The surface covered by the binder in the models lay toward the C-terminal end of YqjC, a protein from Janthinobacterium. It was mostly helical, mixing small alanines with longer charged and polar side chains, and it ran out into a short loop. The binder was a nanobody (VHH). All structures and outcomes here were computed, and none was checked by experiment.

Target sequence: MNLLSKTALTLLLAAACVGASAADTRLAGCAAKRESIRSELQQAQEQGLSDKVAGLTRALDEVNAHCRDNALVERHNKKVLKAQAKVNQTERSLRLAQEANKEPKKIAKLEGKLEKARAELAALQAQQP

Starting nanobody: QVQLQESGGGLVQPGGSLRLSCAASGFTISDASMSWVRQAPGEGREWVSFISASRGLKWYADSVKGRFTIARDNVKNTLYLLMDSLKSDDTAVYYCAKSDGSGQSLNKFYWGQGTQVTVSS

Here is the predicted structure of the unmutated complex.
Amino acid sequence: MNLLSKTALTLLLAAACVGASAADTRLAGCAAKRESIRSELQQAQEQGLSDKVAGLTRALDEVNAHCRDNALVERHNKKVLKAQAKVNQTERSLRLAQEANKEPKKIAKLEGKLEKARAELAALQAQQP
Amino acid sequence: QVQLQESGGGLVQPGGSLRLSCAASGFTISDASMSWVRQAPGEGREWVSFISASRGLKWYADSVKGRFTIARDNVKNTLYLLMDSLKSDDTAVYYCAKSDGSGQSLNKFYWGQGTQVTVSS
């Protein structure tokens, strides 16, 4: 009976593998923790949840004061941020070119550049230092 | 609720082939950028391949170029990784992964529980 219950629970946990695990950062270590808190803080501010805002502000202060990363994590985070900036710059360039009705060849080149920048960002996001 | 379920892993000899599947639910697979990622024992995660939303443009890590093919089936809402000419260095847990969105400064990265691929002589 207990073995079947433990096996059934284990199978349910294994069957719950149907779900996805969120790897909730493009960054690692302390920067990832800060950005998770900042995202929740922004959401709480937009919803007017003042107790939640106060709690998240304290959590962010604790991370800023006490969380420390090693050099490998810091170097990885710098690469991710640089790759994200390239995606953002290319998205902006494509949007502006489309609004200005630039040549179809120029639009297609920017679309290719954007998809490549997104692939490079995805590769860095998947890496774990 | 985003759900990803990898399958198709197993034990294979060097030079062999496998097809991995990733069944997706909670989103339409052609609306998302999708990746395959792997993690060998005691190693960090390594990106393997990427397929773009809509147009389905494909990229591969240098270590798998010419041997692996990423594909999707929009009817079955399923991502595939076709692996040929497998080597011992390909031994890892393989995950499919979804980017949360586009145009944001920091996007979430979702993946499933993985499927084990073992290449041994």
């Amino acid at each position: 009976m207990n073995l079947l219950s433990k096996t059934a629970l284990t199978l349910l946990l294994a069957a719950a593998c149907v779900g996805a695990s969120a790897a909730d950062t493009r960054l690692a270590g302390c920067a990832a923790k800060r950005e998770s808190i900042r995202s929740e803080l922004q959401q709480a501010q937009e919803q007017g949840l003042s107790d939640k805002v106060a709690g998240l502000t304290r959590a962010l202060d604790e991370v800023n004061a006490h969380c420390r990363d090693n050099a490998l994590v810091e170097r990885h985070n710098k690469k991710v941020l640089k790759a994200q900036a390239k995606v953002n710059q290319t998205e902006r360039s494509l949007r502006l070119a489309q609004e200005a009705n630039k040549e179809p060849k120029k639009i297609a080149k920017l679309e290719g550049k954007l998809e490549k920048a997104r692939a490079e960002l995805a590769a860095l996001q998947a890496q774990q230092p | 609720q985003v759900q990803l379920q990898e399958s198709g892993g197993g034990l294979v000899q060097p030079g062999g082939s496998l097809r991995l599947s990733c069944a997706a639910s909670g989103f339409t697979i052609s609306d998302a950028s999708m990746s395959w990622v792997r993690q060998a024992p005691g190693e960090g995660r390594e990106w393997v391949s990427f397929i773009s939303a809509s147009r389905g443009l494909k990229w591969y890590a240098d270590s798998v170029k010419g041997r692996f093919t990423i594909a999707r089936d929009n009817v079955k809402n399923t991502l595939y990784l076709l692996m040929d000419s497998l080597k011992s260095d390909d031994t890892a847990v393989y995950y499919c992964a979804k980017s949360d969105g586009s145009g944001q400064s920091l996007n979430k990265f979702y993946w499933g529980q993985g499927t084990q691929v073992t290449v041994s002589s």

Residues are numbered sequentially along each chain, not by an antibody scheme. Each design was made from the best so far, the incumbent. At first this was the starting nanobody, which could not be placed on the target with confidence.

With W59→Y in CDR2, the complex was predicted to form less readily. The change traded an indole for a smaller ring bearing a hydroxyl, but neither version had a reliable pose, so no contact could explain the loss. The start remained the incumbent.

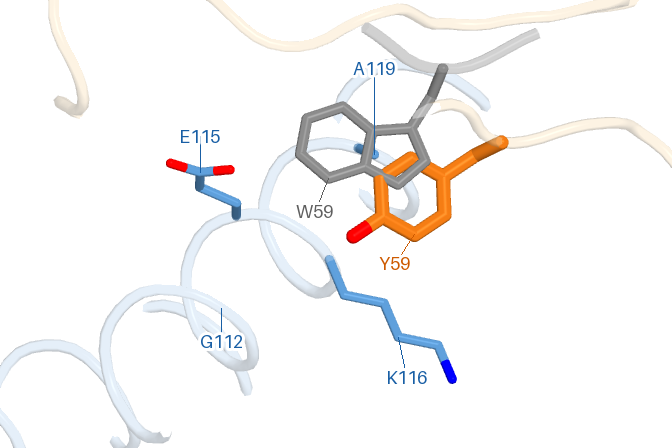
W59→Y with the old side chain in gray, the new one in orange, and target G112, E115, K116 and A119 in blue. Each close-up shows one of several predicted models, with close polar atoms joined by dashes; the description keeps to bonds found in a majority of the models.

When S102→G was made in CDR3, predicted binding stayed put. Glycine removed a small polar side chain and allowed the backbone more freedom, but the binder's placement stayed uncertain and the change was not kept.

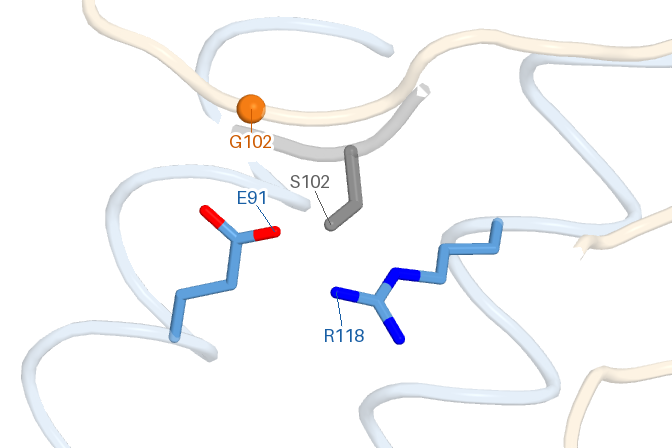
S102→G, with target E91 and R118.

The F50→K variant's predicted affinity decreased. A flexible, charged side chain had replaced an aromatic ring in CDR2. Losing hydrophobic surface may have mattered, though there was no trustworthy pose to show it. F50 stayed.

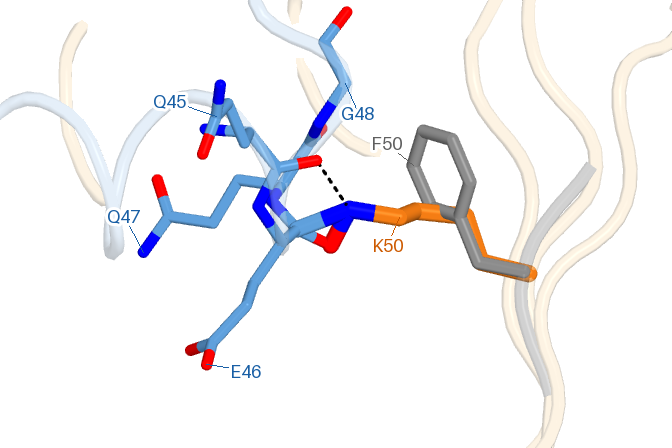
F50→K, with the old binder laid onto the new pose and target Q45, E46, Q47 and G48 drawn.

The thing to know about W59→K was that it left the modelled interaction about where it had been. The binder still had no settled position, so contacts could not say why lysine was tolerated at this CDR2 site when tyrosine was not. The incumbent kept W59.

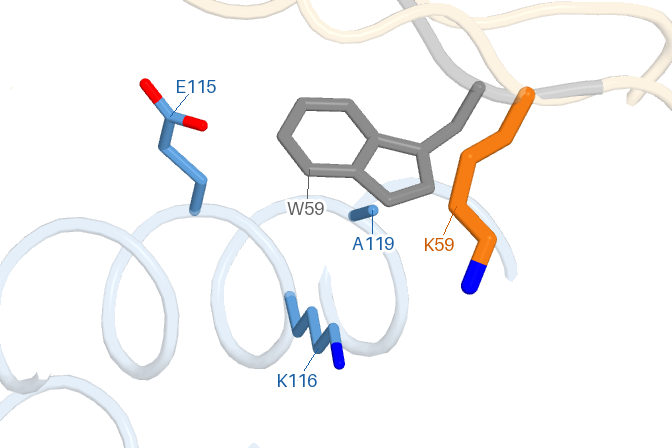
W59→K, with target E115, K116 and A119.

The next design paired R55→W in CDR2 with S99→V in CDR3, and its predicted interaction with the target benefited. The binder could now be placed with confidence: W55 grazed target E111 and E115, and V99 lightly brushed target A122. Both changes added hydrophobic surface, but such faint contacts explained little, and neither change could be credited alone. This design became the incumbent.

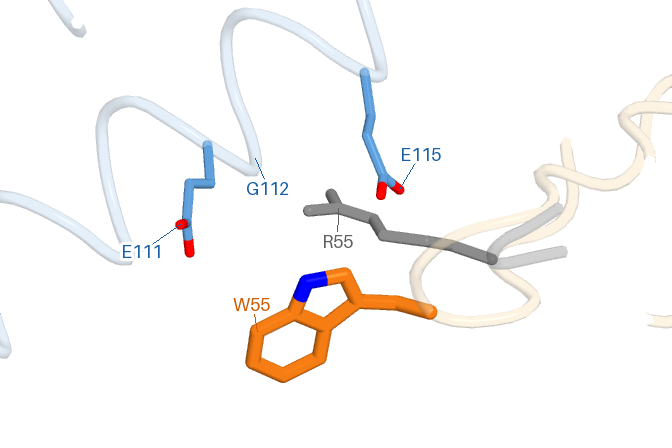
R55→W, with target E111, G112 and E115.

The binder with N107→A and F109→Y, both in CDR3, was a weaker predicted hit than the incumbent. N107 had hydrogen-bonded to target Q125 and rested against it, while F109 had covered target A122, Q125 and A126. The variant no longer docked reliably. Removing the amide or adding a hydroxyl beside the alanines could each have been responsible, and the pair was dropped.

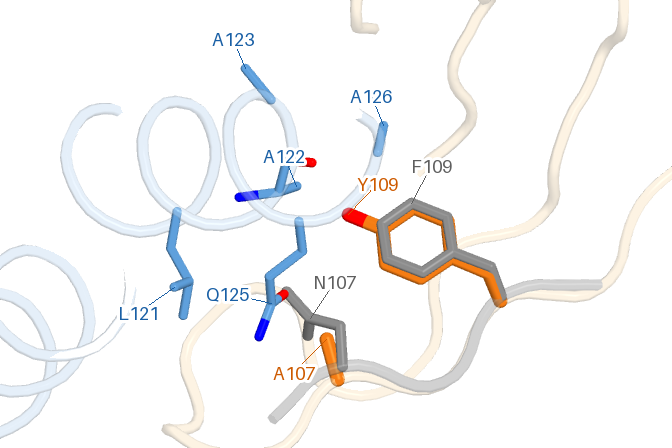
N107→A and F109→Y laid onto the earlier design's pose, with target L121, A122, A123, Q125 and A126.

When the binder underwent F50→V in CDR2 and L106→I in CDR3, its complex was expected to form less readily. F50 had lain against target A119 and A122, whereas L106 had only skimmed target Q84 and Q125. The pose became uncertain, plausibly because valine was too short to reach the alanines as the ring had. Neither change was kept.

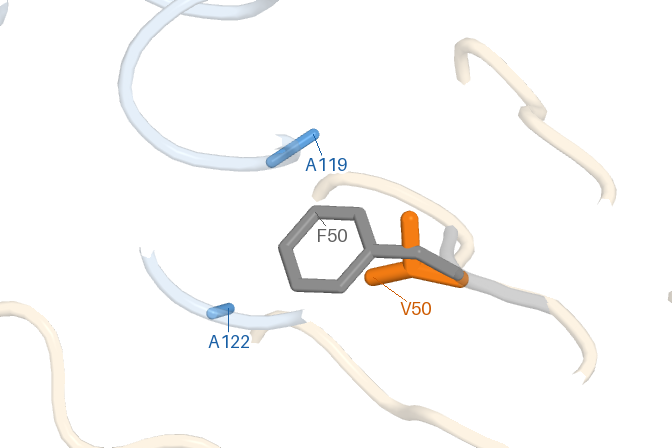
F50→V laid onto the earlier design's pose, with target A119 and A122.

On making Q104→T and F109→I in CDR3, predicted binding went down. Q104 had made only glancing contact with target Q84, while F109 had sat on the end of the target helix, and the variant had no dependable pose. Both designs that replaced F109 had now lost ground, which suggested that the ring mattered, though each carried another change. The incumbent stood.

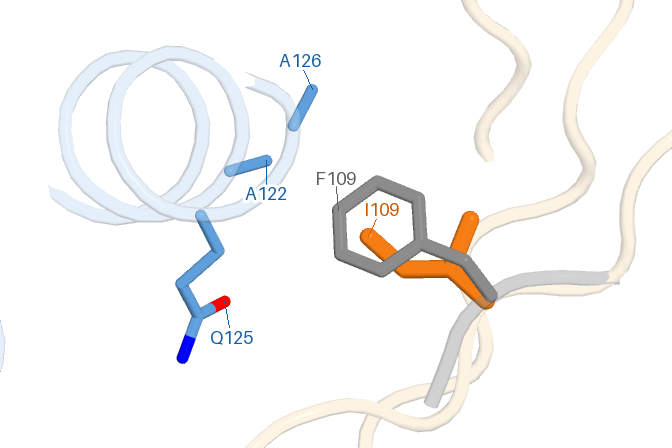
F109→I laid onto the earlier design's pose, with target A122, Q125 and A126.

With L106→I alone, predicted affinity was maintained. Isoleucine skimmed target Q84 and Q125 much as leucine had. The pose shifted and binder S105 gained a backbone hydrogen bond to target Q125, with no clear net benefit, so L106 stayed. This tolerance pointed to F50→V as the likelier cause of the loss when the two changes were combined.

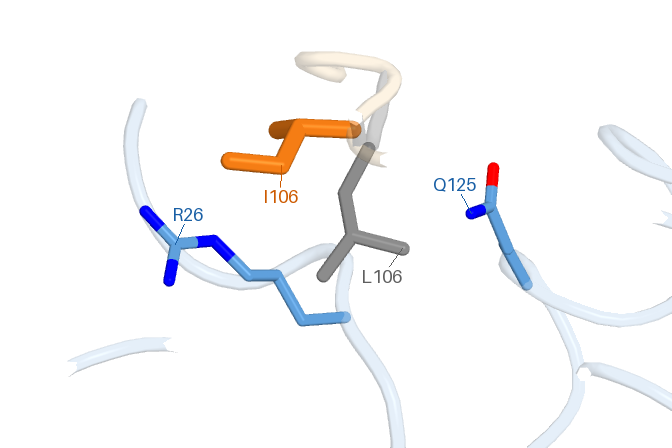
L106→I, with the old binder laid onto the new pose and target R26 and Q125 drawn.

The thing to know about N107→L was that it greatly strengthened the predicted interaction. Asparagine at this CDR3 position had engaged only target Q125. Leucine nestled against target L121, A122 and Q125 and made a hydrogen bond to Q125 through its backbone. As the pose shifted, the framework gained contacts too: binder V37 and W47 met target A126, and binder R45 formed a backbone hydrogen bond to target Q127. A nonpolar side chain probably suited the leucine and alanine patch better than an amide, and the backbone could still satisfy the glutamine. This design became the incumbent.

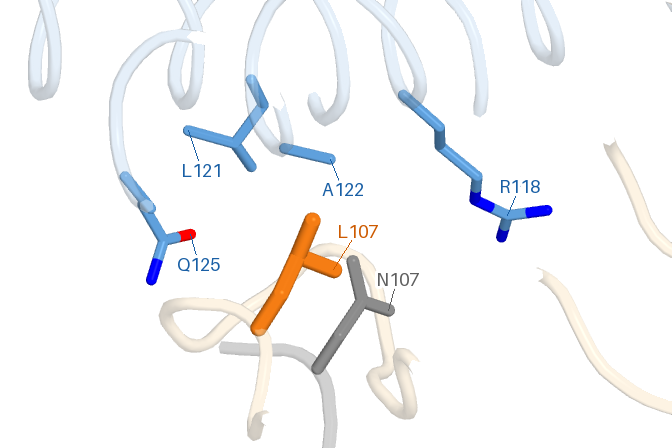
N107→L, with target R118, L121, A122 and Q125.

The modelled interaction between the target and the W55→H variant benefited. Tryptophan had only grazed target E111, whereas histidine lay against target E115 and hydrogen-bonded to it. In the adjusted pose, binder S52, also in CDR2, gained the same kinds of contact with E115. A compact hydrogen-bond donor seemed a better partner for the carboxylate than a bulky indole. H55 was carried forward.

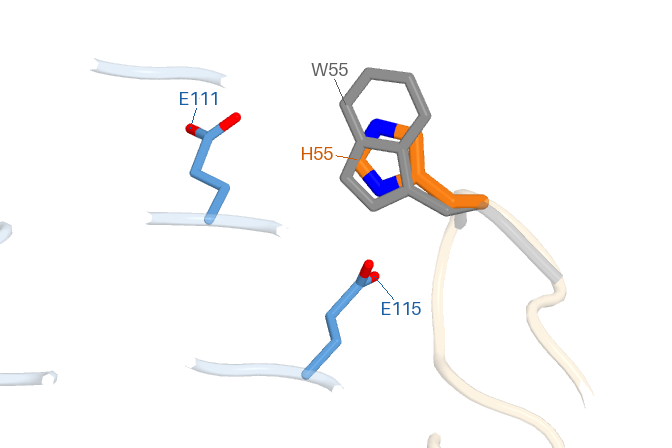
W55→H, with the old binder laid onto the new pose and target E111 and E115 drawn.

The binder with L107→Y was a far weaker predicted hit than the incumbent. Tyrosine kept leucine's contacts and even reached target R118. The pose moved, however: binder V37 left target A126, and binder R45 and W47 lost their backbone hydrogen bonds to target Q127. The larger ring may have levered the framework away, so that a local gain cost more elsewhere. L107 stayed.

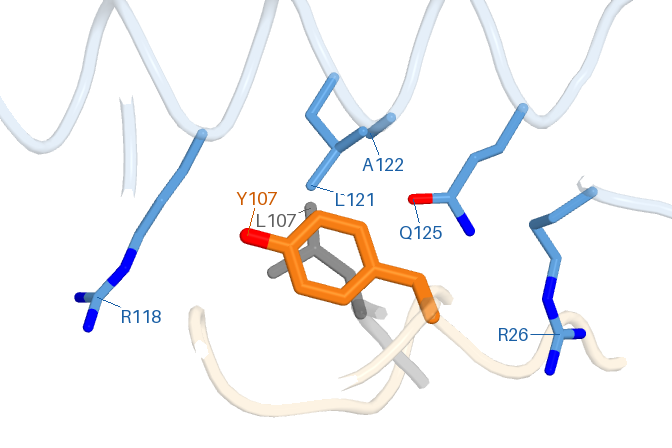
L107→Y, with target R26, R118, L121, A122 and Q125.

With F109→L, the complex was predicted to form far less readily. Leucine still met target Q125 and A126 but no longer covered A122. In the shifted pose, binder V99 settled against target A122 and binder W111 against target A126, yet the backbone hydrogen bonds from binder R45 and W47 to target Q127 disappeared. This single change suggested that hydrophobicity was not enough, and that the ring's breadth helped to seat the binder. F109 was retained.

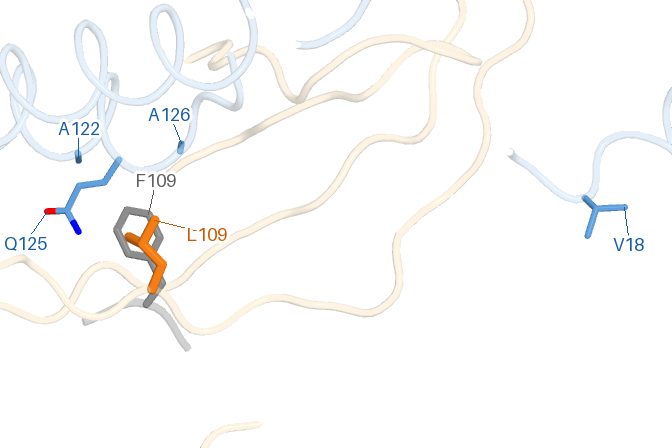
F109→L, with target V18, A122, Q125 and A126.

When S52→T was made in CDR2, predicted binding went down. Threonine stayed against target E115, but the pose shifted and serine's hydrogen bond was lost. Both residues carry a hydroxyl, so the extra methyl may have turned it away from the carboxylate. The change was discarded.

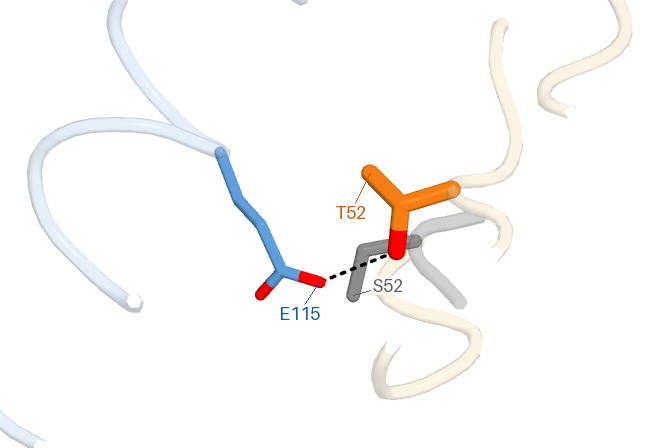
S52→T, with target E115.

The G101→S variant's predicted affinity increased. Glycine at this CDR3 position had made no lasting contact with the target. Serine, with a shift in pose, lay against target R118 and hydrogen-bonded to it. Its hydroxyl offered the arginine an acceptor with little added bulk, and replacing glycine may also have steadied the loop. This design became the incumbent.

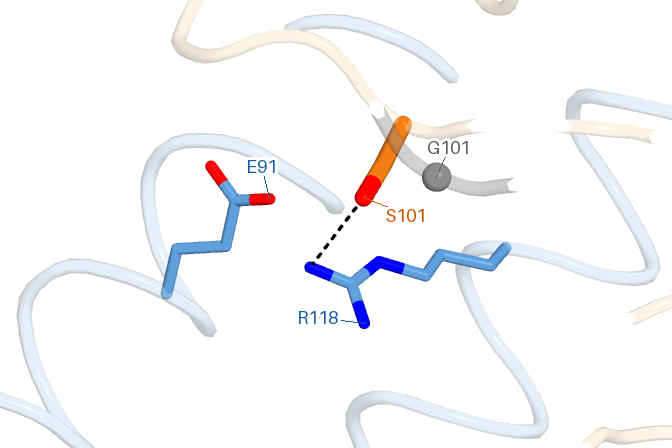
G101→S, with target E91 and R118.

With S52→N and L57→Y together in CDR2, the predicted interaction suffered. Y57 pressed against target E115, which L57 had only brushed, but N52 lost serine's hydrogen bond and scarcely reached that glutamate. As the pose moved, binder H55 lost its packing against target E115, binder W59 came away from target K116, and binder R45 lost a backbone hydrogen bond to target Q128. Two larger side chains may have crowded the site, though their effects could not be separated. Neither was kept.

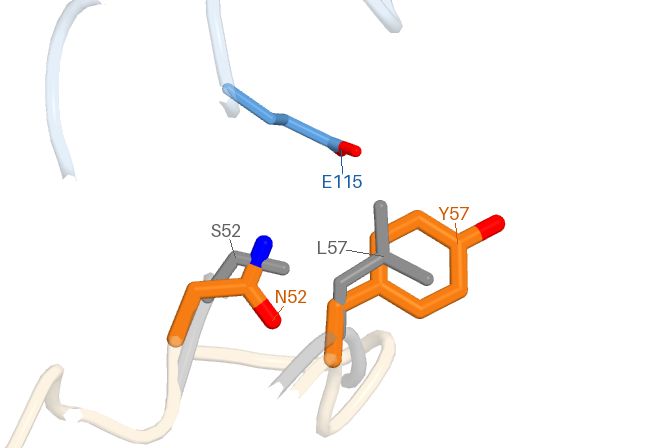
S52→N and L57→Y, with target E115.

The best design overall differed from the start by R55→H, S99→V, G101→S and N107→L. It ranked far above the start, and its interface was predicted with confidence.

Final nanobody: QVQLQESGGGLVQPGGSLRLSCAASGFTISDASMSWVRQAPGEGREWVSFISASHGLKWYADSVKGRFTIARDNVKNTLYLLMDSLKSDDTAVYYCAKVDSSGQSLLKFYWGQGTQVTVSS

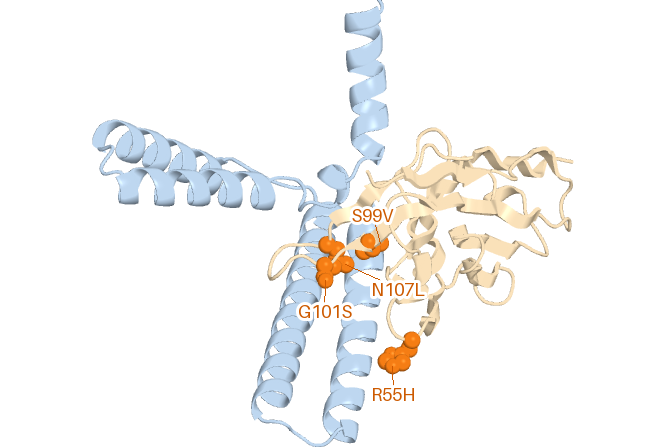
The whole final complex, with the target in pale blue, the binder in pale orange, and side chains that differ from the start as orange spheres.

Taken together, the predictions favored closely fitted hydrophobic side chains on the target's alanine-rich helix: binder L107 against target L121, A122 and Q125, binder F109 across target A122, Q125 and A126, and binder F50 over target A119 and A122. Binder W59 extended this cover to target E115 and K116, while framework residues V37, R45, E46 and W47 held the end of the helix and the loop at target Q127 and Q128. At the charged edge, the models preferred compact hydrogen-bonding partners, with binder S52 and H55 for target E115 and binder S101 for target R118. Binder position 106 accepted leucine or isoleucine, and the contribution of V99 was never isolated.

The predictions argued against tyrosine at binder positions 107 and 59, against giving up phenylalanine at 50 or 109, and against enlarging serine at 52. They also disfavored changes that added a local contact while loosening the framework's backbone hydrogen bonds to the target's C-terminal loop.